# Fitting a nanobody to the Vsr endonuclease

A phenylalanine on a helix, flanked by small alanines and a glycine, marks this site on the DNA mismatch endonuclease Vsr from Hymenobacteraceae. The starting nanobody covers that helix and reaches a neighbouring strand with its CDR3 loop. All structures and outcomes here come from computer prediction, and real binding may differ.

Target sequence, possibly a single domain: MQKPRKKKKKYRLPATPPLTAQERVSKNMRANKSKNTQPEVTLRKALWQAGLRGYRLHWKHAPGKPDICYPGRQLAIYVHGCFWHRCPHCQPALPKSNTTFWEEKFAKNQARDQRHRAQLKAANWQVLVIWECQLQQDLAGCLFAIKALHEGVPDSYSWAA

Starting nanobody: QVQLQQSGGGLVQAGGSLRLSCAASGRTSGIIAYGWFRQAPGKEREFVGGIKVRSGRTTYADSVRGRFTISRDDAKATVYLQMNSLKPEDTAVYYCATVNRLSSGRAGEGDLIWGQGTQVTVSS

Numbering runs sequentially along each chain, without an antibody scheme. Each candidate is a mutated copy of the current lead, the best nanobody so far, and is compared with it.

## The charged edges and the helix face

Problem. The first candidate carries G35T, K52A, S55N and E109L. Lys52 and Glu109 form salt bridges with target Glu151 and Arg117, respectively. Gly35 grazes target Phe144, and Ser55 has no lasting contact. What happens?

Solution. Predicted binding is much weaker, and no reliable pose emerges. Removing the charges from both bridges is a plausible cause, though the mutations cannot be judged separately.

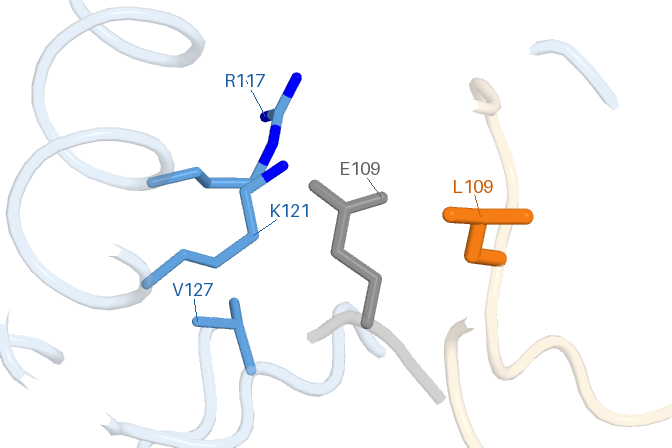
E109L overlaid on the lead's pose near target Arg117, Lys121 and Val127, with the old side chain gray, the new one orange and target residues blue. The close-ups each come from a single predicted structure, whose polar contacts are dashed; a bond that most other predictions lack is treated as absent in the text.

Problem. Arg101 hydrogen-bonds to target Gln126, Ala107 rests on target Asn124, and Leu112 lies against target Gly141 and Ala145. How do R101T, A107P and L112M fare?

Solution. They are predicted to diminish binding. The nanobody shifts: Thr101 meets target Leu149, Pro107 brushes target Pro88, and Met112 adds target Phe144. The extra helix packing apparently fails to offset the contacts lost around the strand.

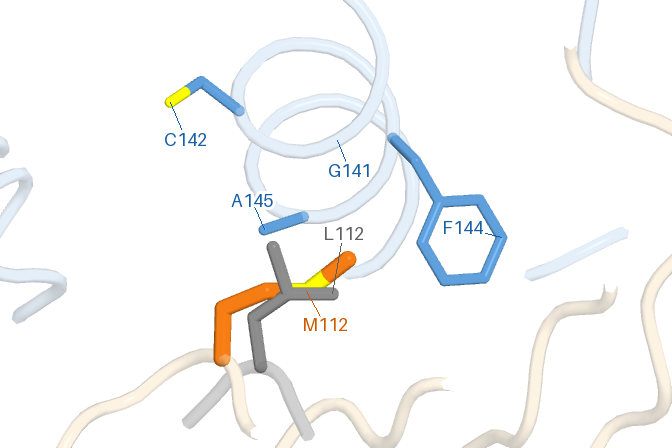
L112M with target Gly141, Cys142, Phe144 and Ala145.

Problem. Tyr34 and Gly35 only skim target Phe144, while Gly110 pairs its backbone with target Val127. What follows from Y34M, G35A and G110K?

Solution. Predicted binding is far weaker. In an altered pose, Met34 reaches target Trp159, Ala35 meets target Phe144 and Asp111 settles on target Leu128. Lys110 lies against target His89 and no longer pairs with the strand, suggesting that a long, charged side chain fits poorly there.

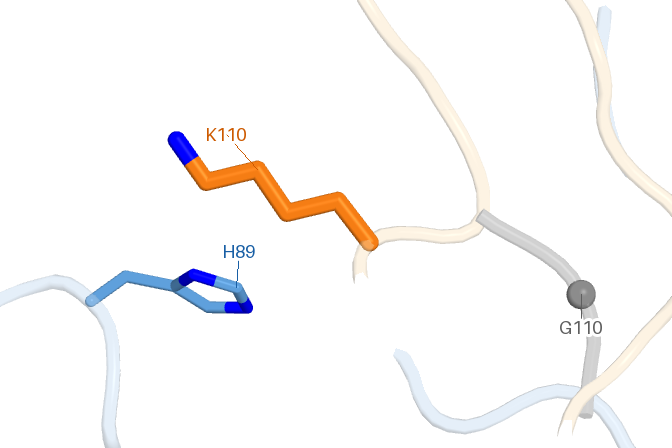
G110K near target His89, with the old nanobody overlaid on the new pose.

Problem. Consider D111N and L112V. Asp111 lightly touches target Leu128, and Leu112 covers target Gly141 and Ala145. What do these conservative changes do?

Solution. The pair is predicted to diminish binding. Val112 keeps the same partners, but Asn111 loses contact, the pose moves and Ile32 leaves target Ala148. Shorter valine may seat the nanobody differently on the helix.

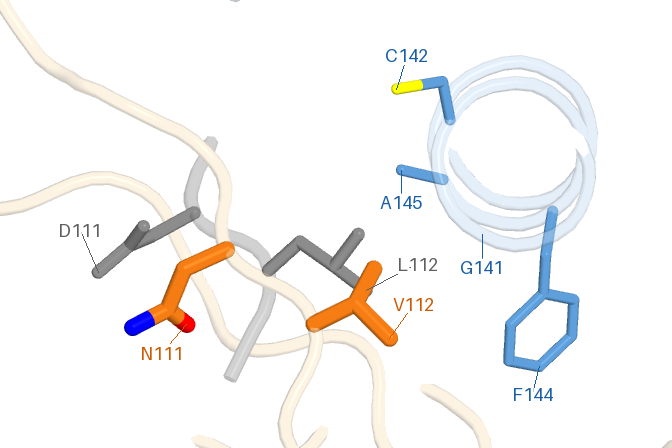
L112V and D111N with target Gly141, Cys142, Phe144 and Ala145.

## The strand edge and the adjoining helix

Problem. Ile32 sits on target Ala148 and Leu149, Arg106 grazes target Gln126, and Gly108 makes backbone hydrogen bonds with target Trp125 and Val127. What is the effect of I32F, R106G and G108S?

Solution. Predicted binding is weaker and the pose changes. Phe32 retains its helix partners, but Gly106 and Ser108 hold no contact. Glycine at 108 may allow a backbone shape or close approach that strand pairing needs.

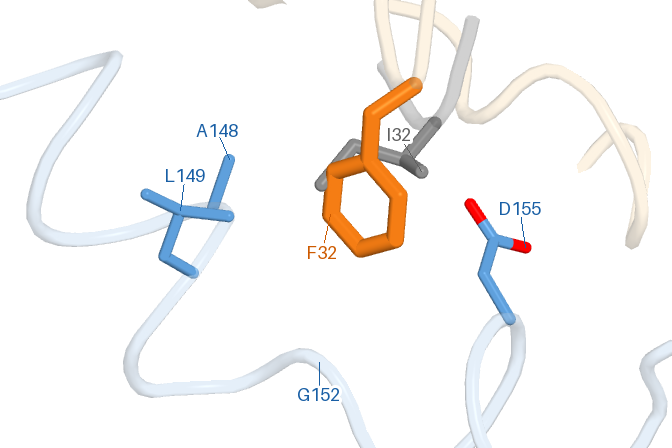
I32F with target Ala148, Leu149, Gly152 and Asp155.

Problem. This candidate combines A33T, G35Y, R106K and G108F. Ala33 skims target Phe144 and Ala148, Gly35 skims target Phe144, Arg106 brushes target Gln126, and Gly108 pairs with the target strand. How does it compare?

Solution. It is predicted to diminish binding sharply, leaving no dependable pose. Aromatic rings replacing glycines probably crowd surfaces that already lie close together.

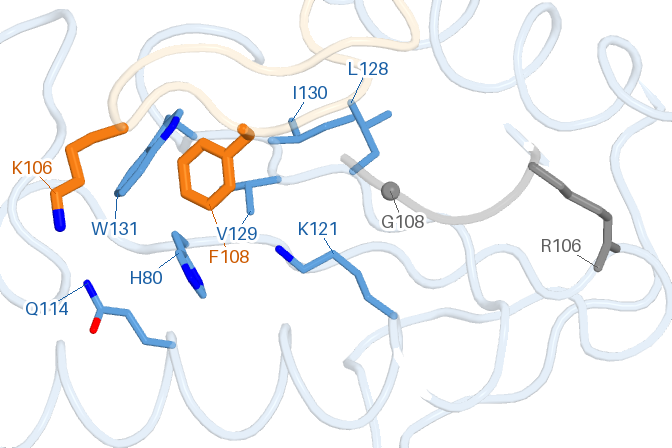
G108F and R106K overlaid on the lead's pose, near target Lys121, Leu128, Val129 and Trp131.

Problem. Val99 contacts target Phe144, Ala145, Ala148 and Leu149, and Tyr34 grazes target Phe144. What do Y34M and V99F bring?

Solution. Predicted binding is weaker despite new contacts. Phe99 adds target Leu128, Met34 reaches target Trp159, Lys52 bonds to the backbone of target Ala148, and Arg57 bridges to target Glu151. However, the pose shifts, parting Ile32 from target Leu149 and Trp114 from target Gly141. The larger ring may prop the surfaces apart.

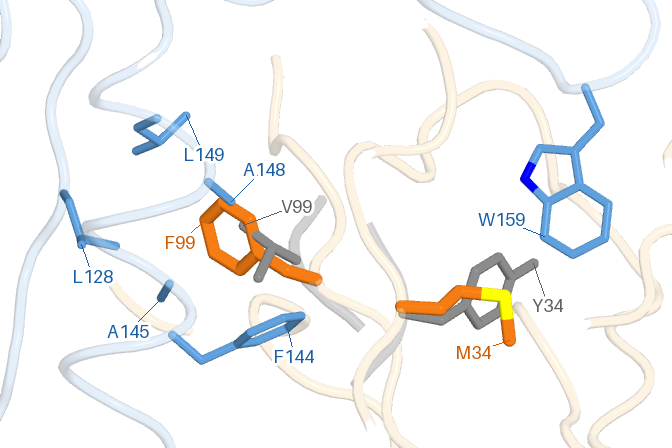
V99F and Y34M with target Leu128, Phe144, Ala145, Ala148, Leu149 and Trp159.

Problem. Ala107 rests on target Asn124, and Leu112 on target Gly141 and Ala145. What happens with A107M and L112Y?

Solution. Predicted binding is much weaker, with no trustworthy pose. Both side chains grow where the nanobody already meets the target, so crowding is a reasonable guess.

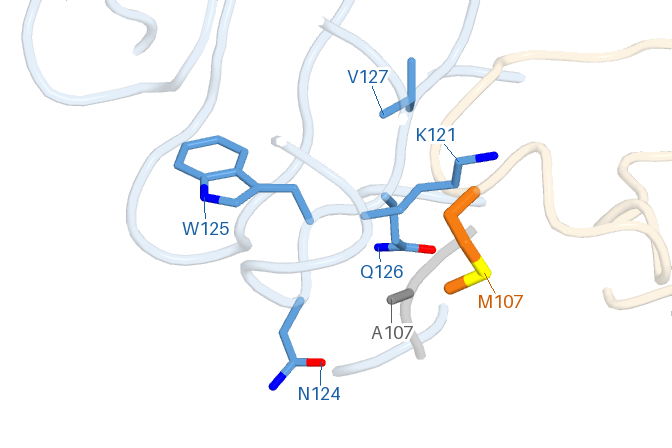
A107M overlaid on the lead's pose, near target Lys121, Asn124, Trp125, Gln126 and Val127.

## The helix end and the strand beside it

Problem. Ser29 has no stable partner, while Lys52 lies against target Glu151 and forms a salt bridge with it. How do S29K and K52R perform?

Solution. They are predicted to boost binding, and this candidate becomes the current lead. Arg52 keeps the bridge, and Lys29 makes no steady contact. Arginine's broad charged group may engage the glutamate better, but the contacts do not clearly explain the gain.

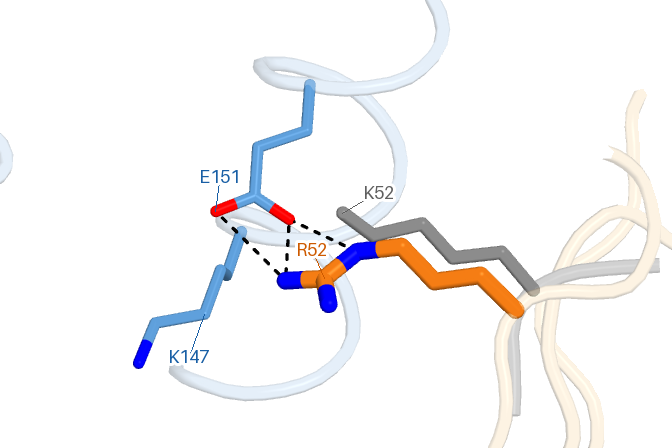
K52R with target Lys147 and Glu151.

Problem. In the current lead, Ala33 presses on target Phe144 and Gly110 pairs with target Val127. What comes of A33L and G110T?

Solution. Predicted binding is far weaker. Leu33 adds target Ala148, Thr110 adds backbone pairing with target Val129 and packing on target Leu128 and Leu149, and Arg52 meets target Pro154. Yet the pose shifts and Ile32 loses target Leu149. The added bulk may win contacts at the expense of overall fit.

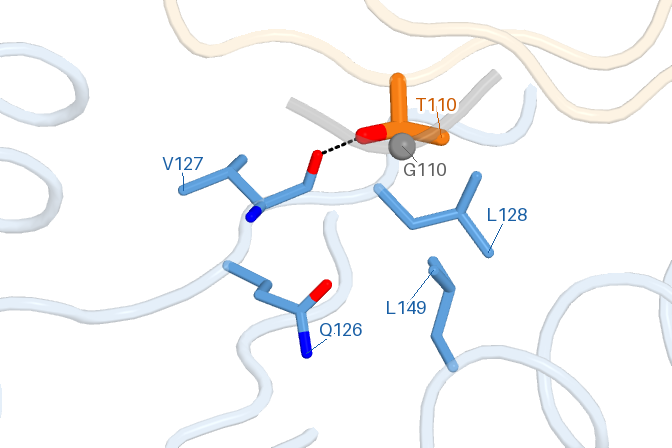
G110T with target Gln126, Val127, Leu128 and Leu149.

Problem. Take G30R, R101L, L102D and G110A. Gly30 and Leu102 lack steady partners. Arg101 hydrogen-bonds to target Gln126 and the backbone of target Gly152, and Gly110 pairs with target Val127. What is the result?

Solution. Predicted binding is stronger, and all four mutations enter the current lead. Ala110 keeps the pairing and adds packing on target Leu149, so a methyl group seems to fit. Asp102 bridges to target Lys121, and Arg52 gains packing and a backbone hydrogen bond at target Ala148. Leu101 only brushes target Gln126 and Leu149, while Arg30 stays free. No single mutation can take the credit.

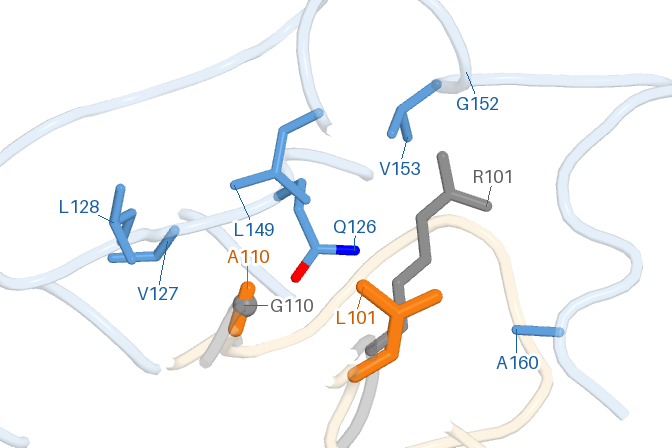
R101L and G110A with target Gln126, Val127, Leu128, Leu149, Gly152 and Val153.

## The target's tail and the region around Arg117

Problem. Arg54 has no regular contact, and Asp102 forms a salt bridge with target Lys121. What do R54L and D102N change?

Solution. Predicted binding is about the same, so the current lead stays. Leu54 meets target Pro154 and Asn102 loses the bridge. Either the effects cancel or neither matters much.

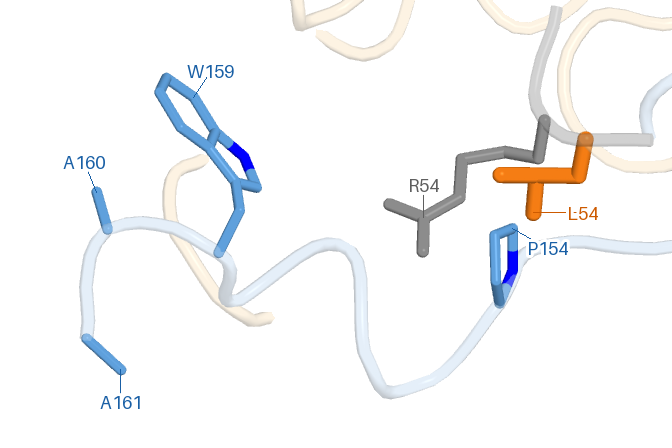
R54L with target Pro154, Trp159, Ala160 and Ala161.

Problem. Arg30 is free, Gly35 skims target Phe144, and the backbone of Arg106 bonds to target Gln126. Glu109 lies against target Arg117 and Lys121, bridging to the arginine. How do R30E, G35A, R106I and E109V fare?

Solution. They are predicted to diminish binding greatly. Glu30 stays free, Ala35 meets target Phe144 and Ile106 meets target Val127, but Val109 only grazes target Gln134. The shifted pose also breaks the Asp102 bridge and contacts from Arg52 and Val99 to target Ala148. Losing the acid at 109 may unmoor CDR3.

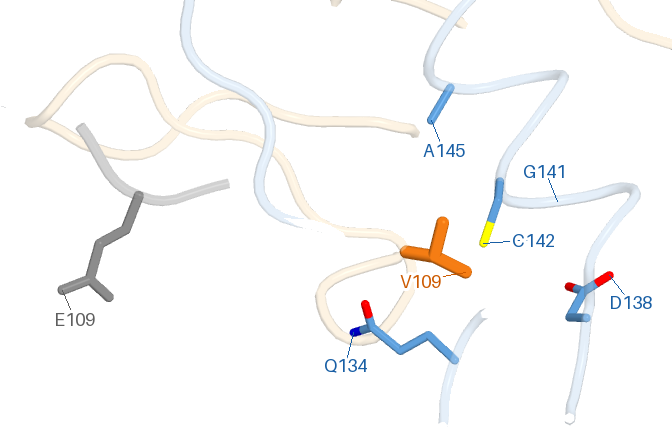
E109V near target Gln134, Asp138, Gly141, Cys142 and Ala145, with the old nanobody overlaid on the new pose.

Problem. Neither Arg30 nor Arg54 holds a steady contact. What follows from R30I and R54K?

Solution. Predicted binding is essentially unchanged, and the current lead remains. Ile30 has no partner and Lys54 just brushes target Ser158, as might be expected at tolerant, peripheral positions.

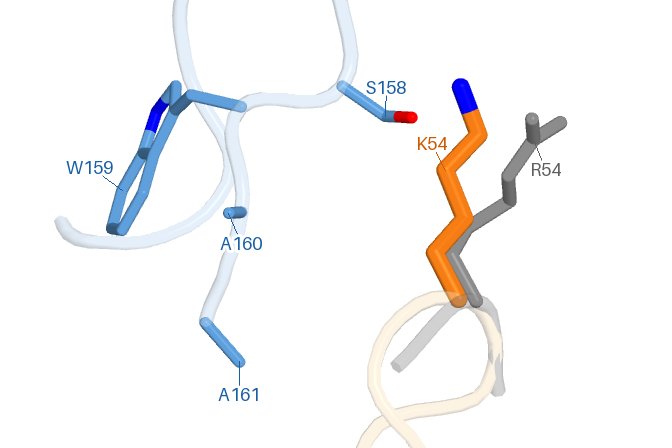
R54K with target Ser158, Trp159, Ala160 and Ala161.

Problem. Tyr34 skims target Phe144, Gly108 pairs with target Trp125 and Val127, and Glu109 bridges to target Arg117. What do Y34W, G108Y and E109L do?

Solution. Predicted binding is much weaker. Trp34 still only skims its partner, while Tyr108 and Leu109 sit loosely near target Leu128 and Val129. As the nanobody moves, Leu112 gains target Phe144, but Val99, Asp102 and Ala107 lose target Leu149, Lys121 and Asn124, respectively. Losing both strand pairing and the Arg117 bridge probably dislodges the loop.

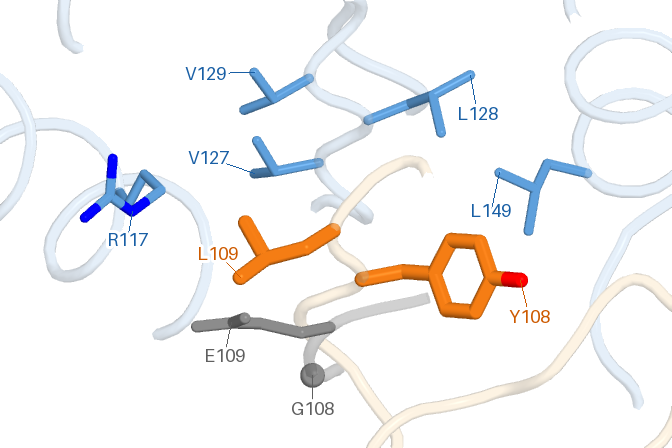
E109L and G108Y near target Arg117, Val127, Leu128, Val129 and Leu149, with the old nanobody overlaid on the new pose.

Problem. Ser104 has no lasting contact, and Glu109 lies against target Arg117 and Lys121. What about S104I and E109I?

Solution. The pair is predicted to diminish binding severely. Ile104 finds target Leu149, and Ile109 relocates to target Pro88, His89 and Trp131. Val99, Asp102 and Ala107 lose the same contacts as in the previous candidate. Hydrophobic packing seems a poor substitute for a glutamate facing basic residues.

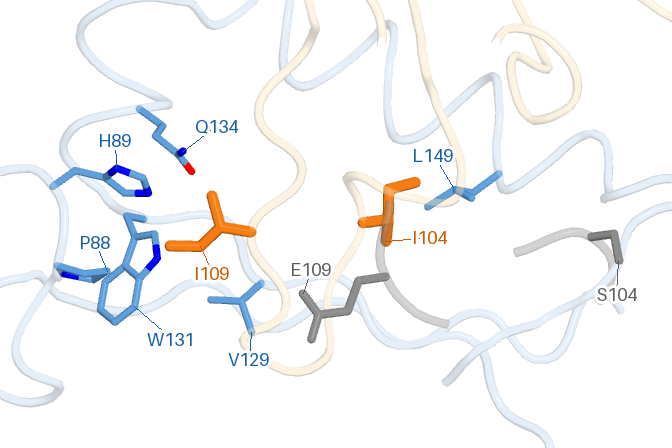
E109I and S104I near target Pro88, His89, Trp131 and Leu149, with the old nanobody overlaid on the new pose.

## The surface facing CDR1 and CDR2

Problem. Ile32 rests on target Ala148, Tyr34 grazes target Phe144, and Ser55 is free. How do I32L, Y34F and S55T compare?

Solution. They are predicted to boost binding and pass into the current lead. Leu32 covers target Ala148 and Leu149, while Thr55 stays free. Phe34 and Ile31 pack against target Trp159, Lys29 pairs with its backbone, and Arg30 bonds to the backbone of target Tyr157. Engaging this tail seems to outweigh losing the Asp102 bridge and Arg52's packing on target Ala148. Met34 also reached the tryptophan in candidates that lost, so that contact alone is no guarantee.

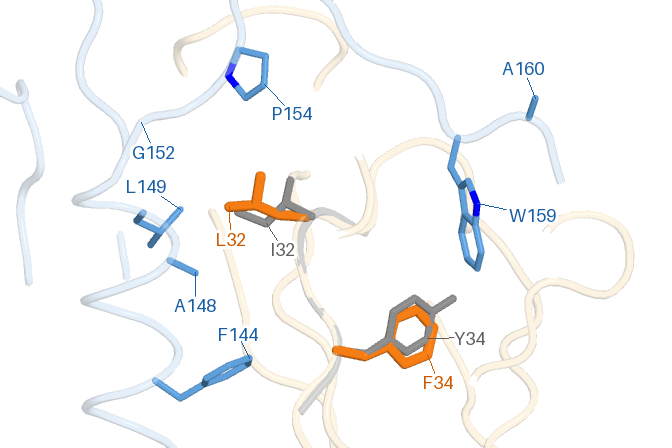
I32L and Y34F with target Phe144, Ala148, Leu149, Pro154 and Trp159.

Problem. Leu32 covers target Ala148 and Leu149, Arg57 bridges to target Glu151, and Leu112 lies on target Gly141 and Ala145. What results from L32I, R57H and L112K?

Solution. Predicted binding is far weaker. Ile32 adds target Pro154, the Asp102 bridge returns and Arg106 bonds to target Asn124. But His57 loses its bridge, Lys112 hardly touches the helix, and residues 29 to 31 release the target's tail. Lysine's charge probably suits that nonpolar helix patch poorly, though all three mutations may contribute.

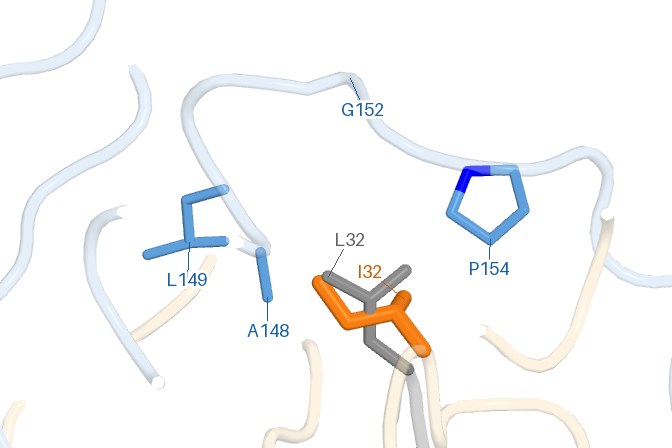
L32I with target Ala148, Leu149, Gly152 and Pro154.

## The whole interface

The best design carries S29K, G30R, I32L, Y34F, K52R, S55T, R101L, L102D and G110A. Its predicted binding is far stronger than that of the start, and its interface is modelled with confidence.

Final nanobody: QVQLQQSGGGLVQAGGSLRLSCAASGRTKRILAFGWFRQAPGKEREFVGGIRVRTGRTTYADSVRGRFTISRDDAKATVYLQMNSLKPEDTAVYYCATVNLDSSGRAGEADLIWGQGTQVTVSS

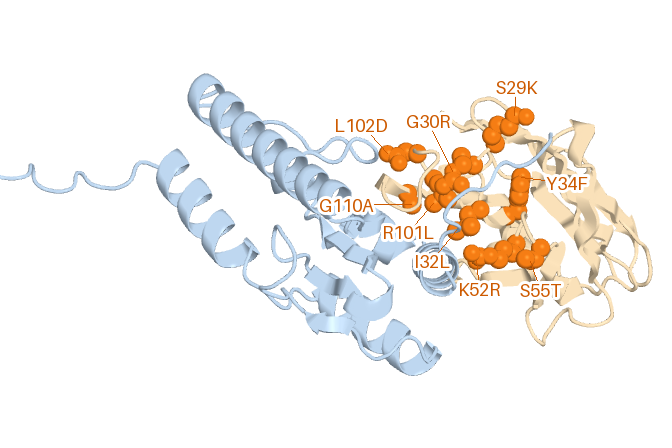
The final complex, with the target pale blue, the nanobody pale orange and the side chains that differ from the start as orange spheres.

The predictions favor a close hydrophobic fit over the target helix from Gly141 to Leu149, supplied by nanobody Leu32, Ala33, Val99 and Leu112 with framework Phe37, Phe47 and Trp114. Along the target strand at Trp125 and Val127, they favor backbone pairing through a glycine at nanobody position 108 and a residue as small as alanine at 110.

At the edges, the preferred charges are nanobody Glu109 facing target Arg117, and nanobody Arg52 and Arg57 facing target Glu151. The bridge to target Lys121 appears dispensable. Target Tyr157 and Trp159 offer a further hold through backbone hydrogen bonds and packing, including against nanobody Ile31 and Phe34.

The predictions disfavor hydrophobic replacements for nanobody Glu109, side chains at 108, added bulk at 33, 35 or 99, and departures from leucine at 112, although each was tested only alongside other mutations. Extra contacts generally fail to help when they displace the nanobody from its seat on the helix and strand.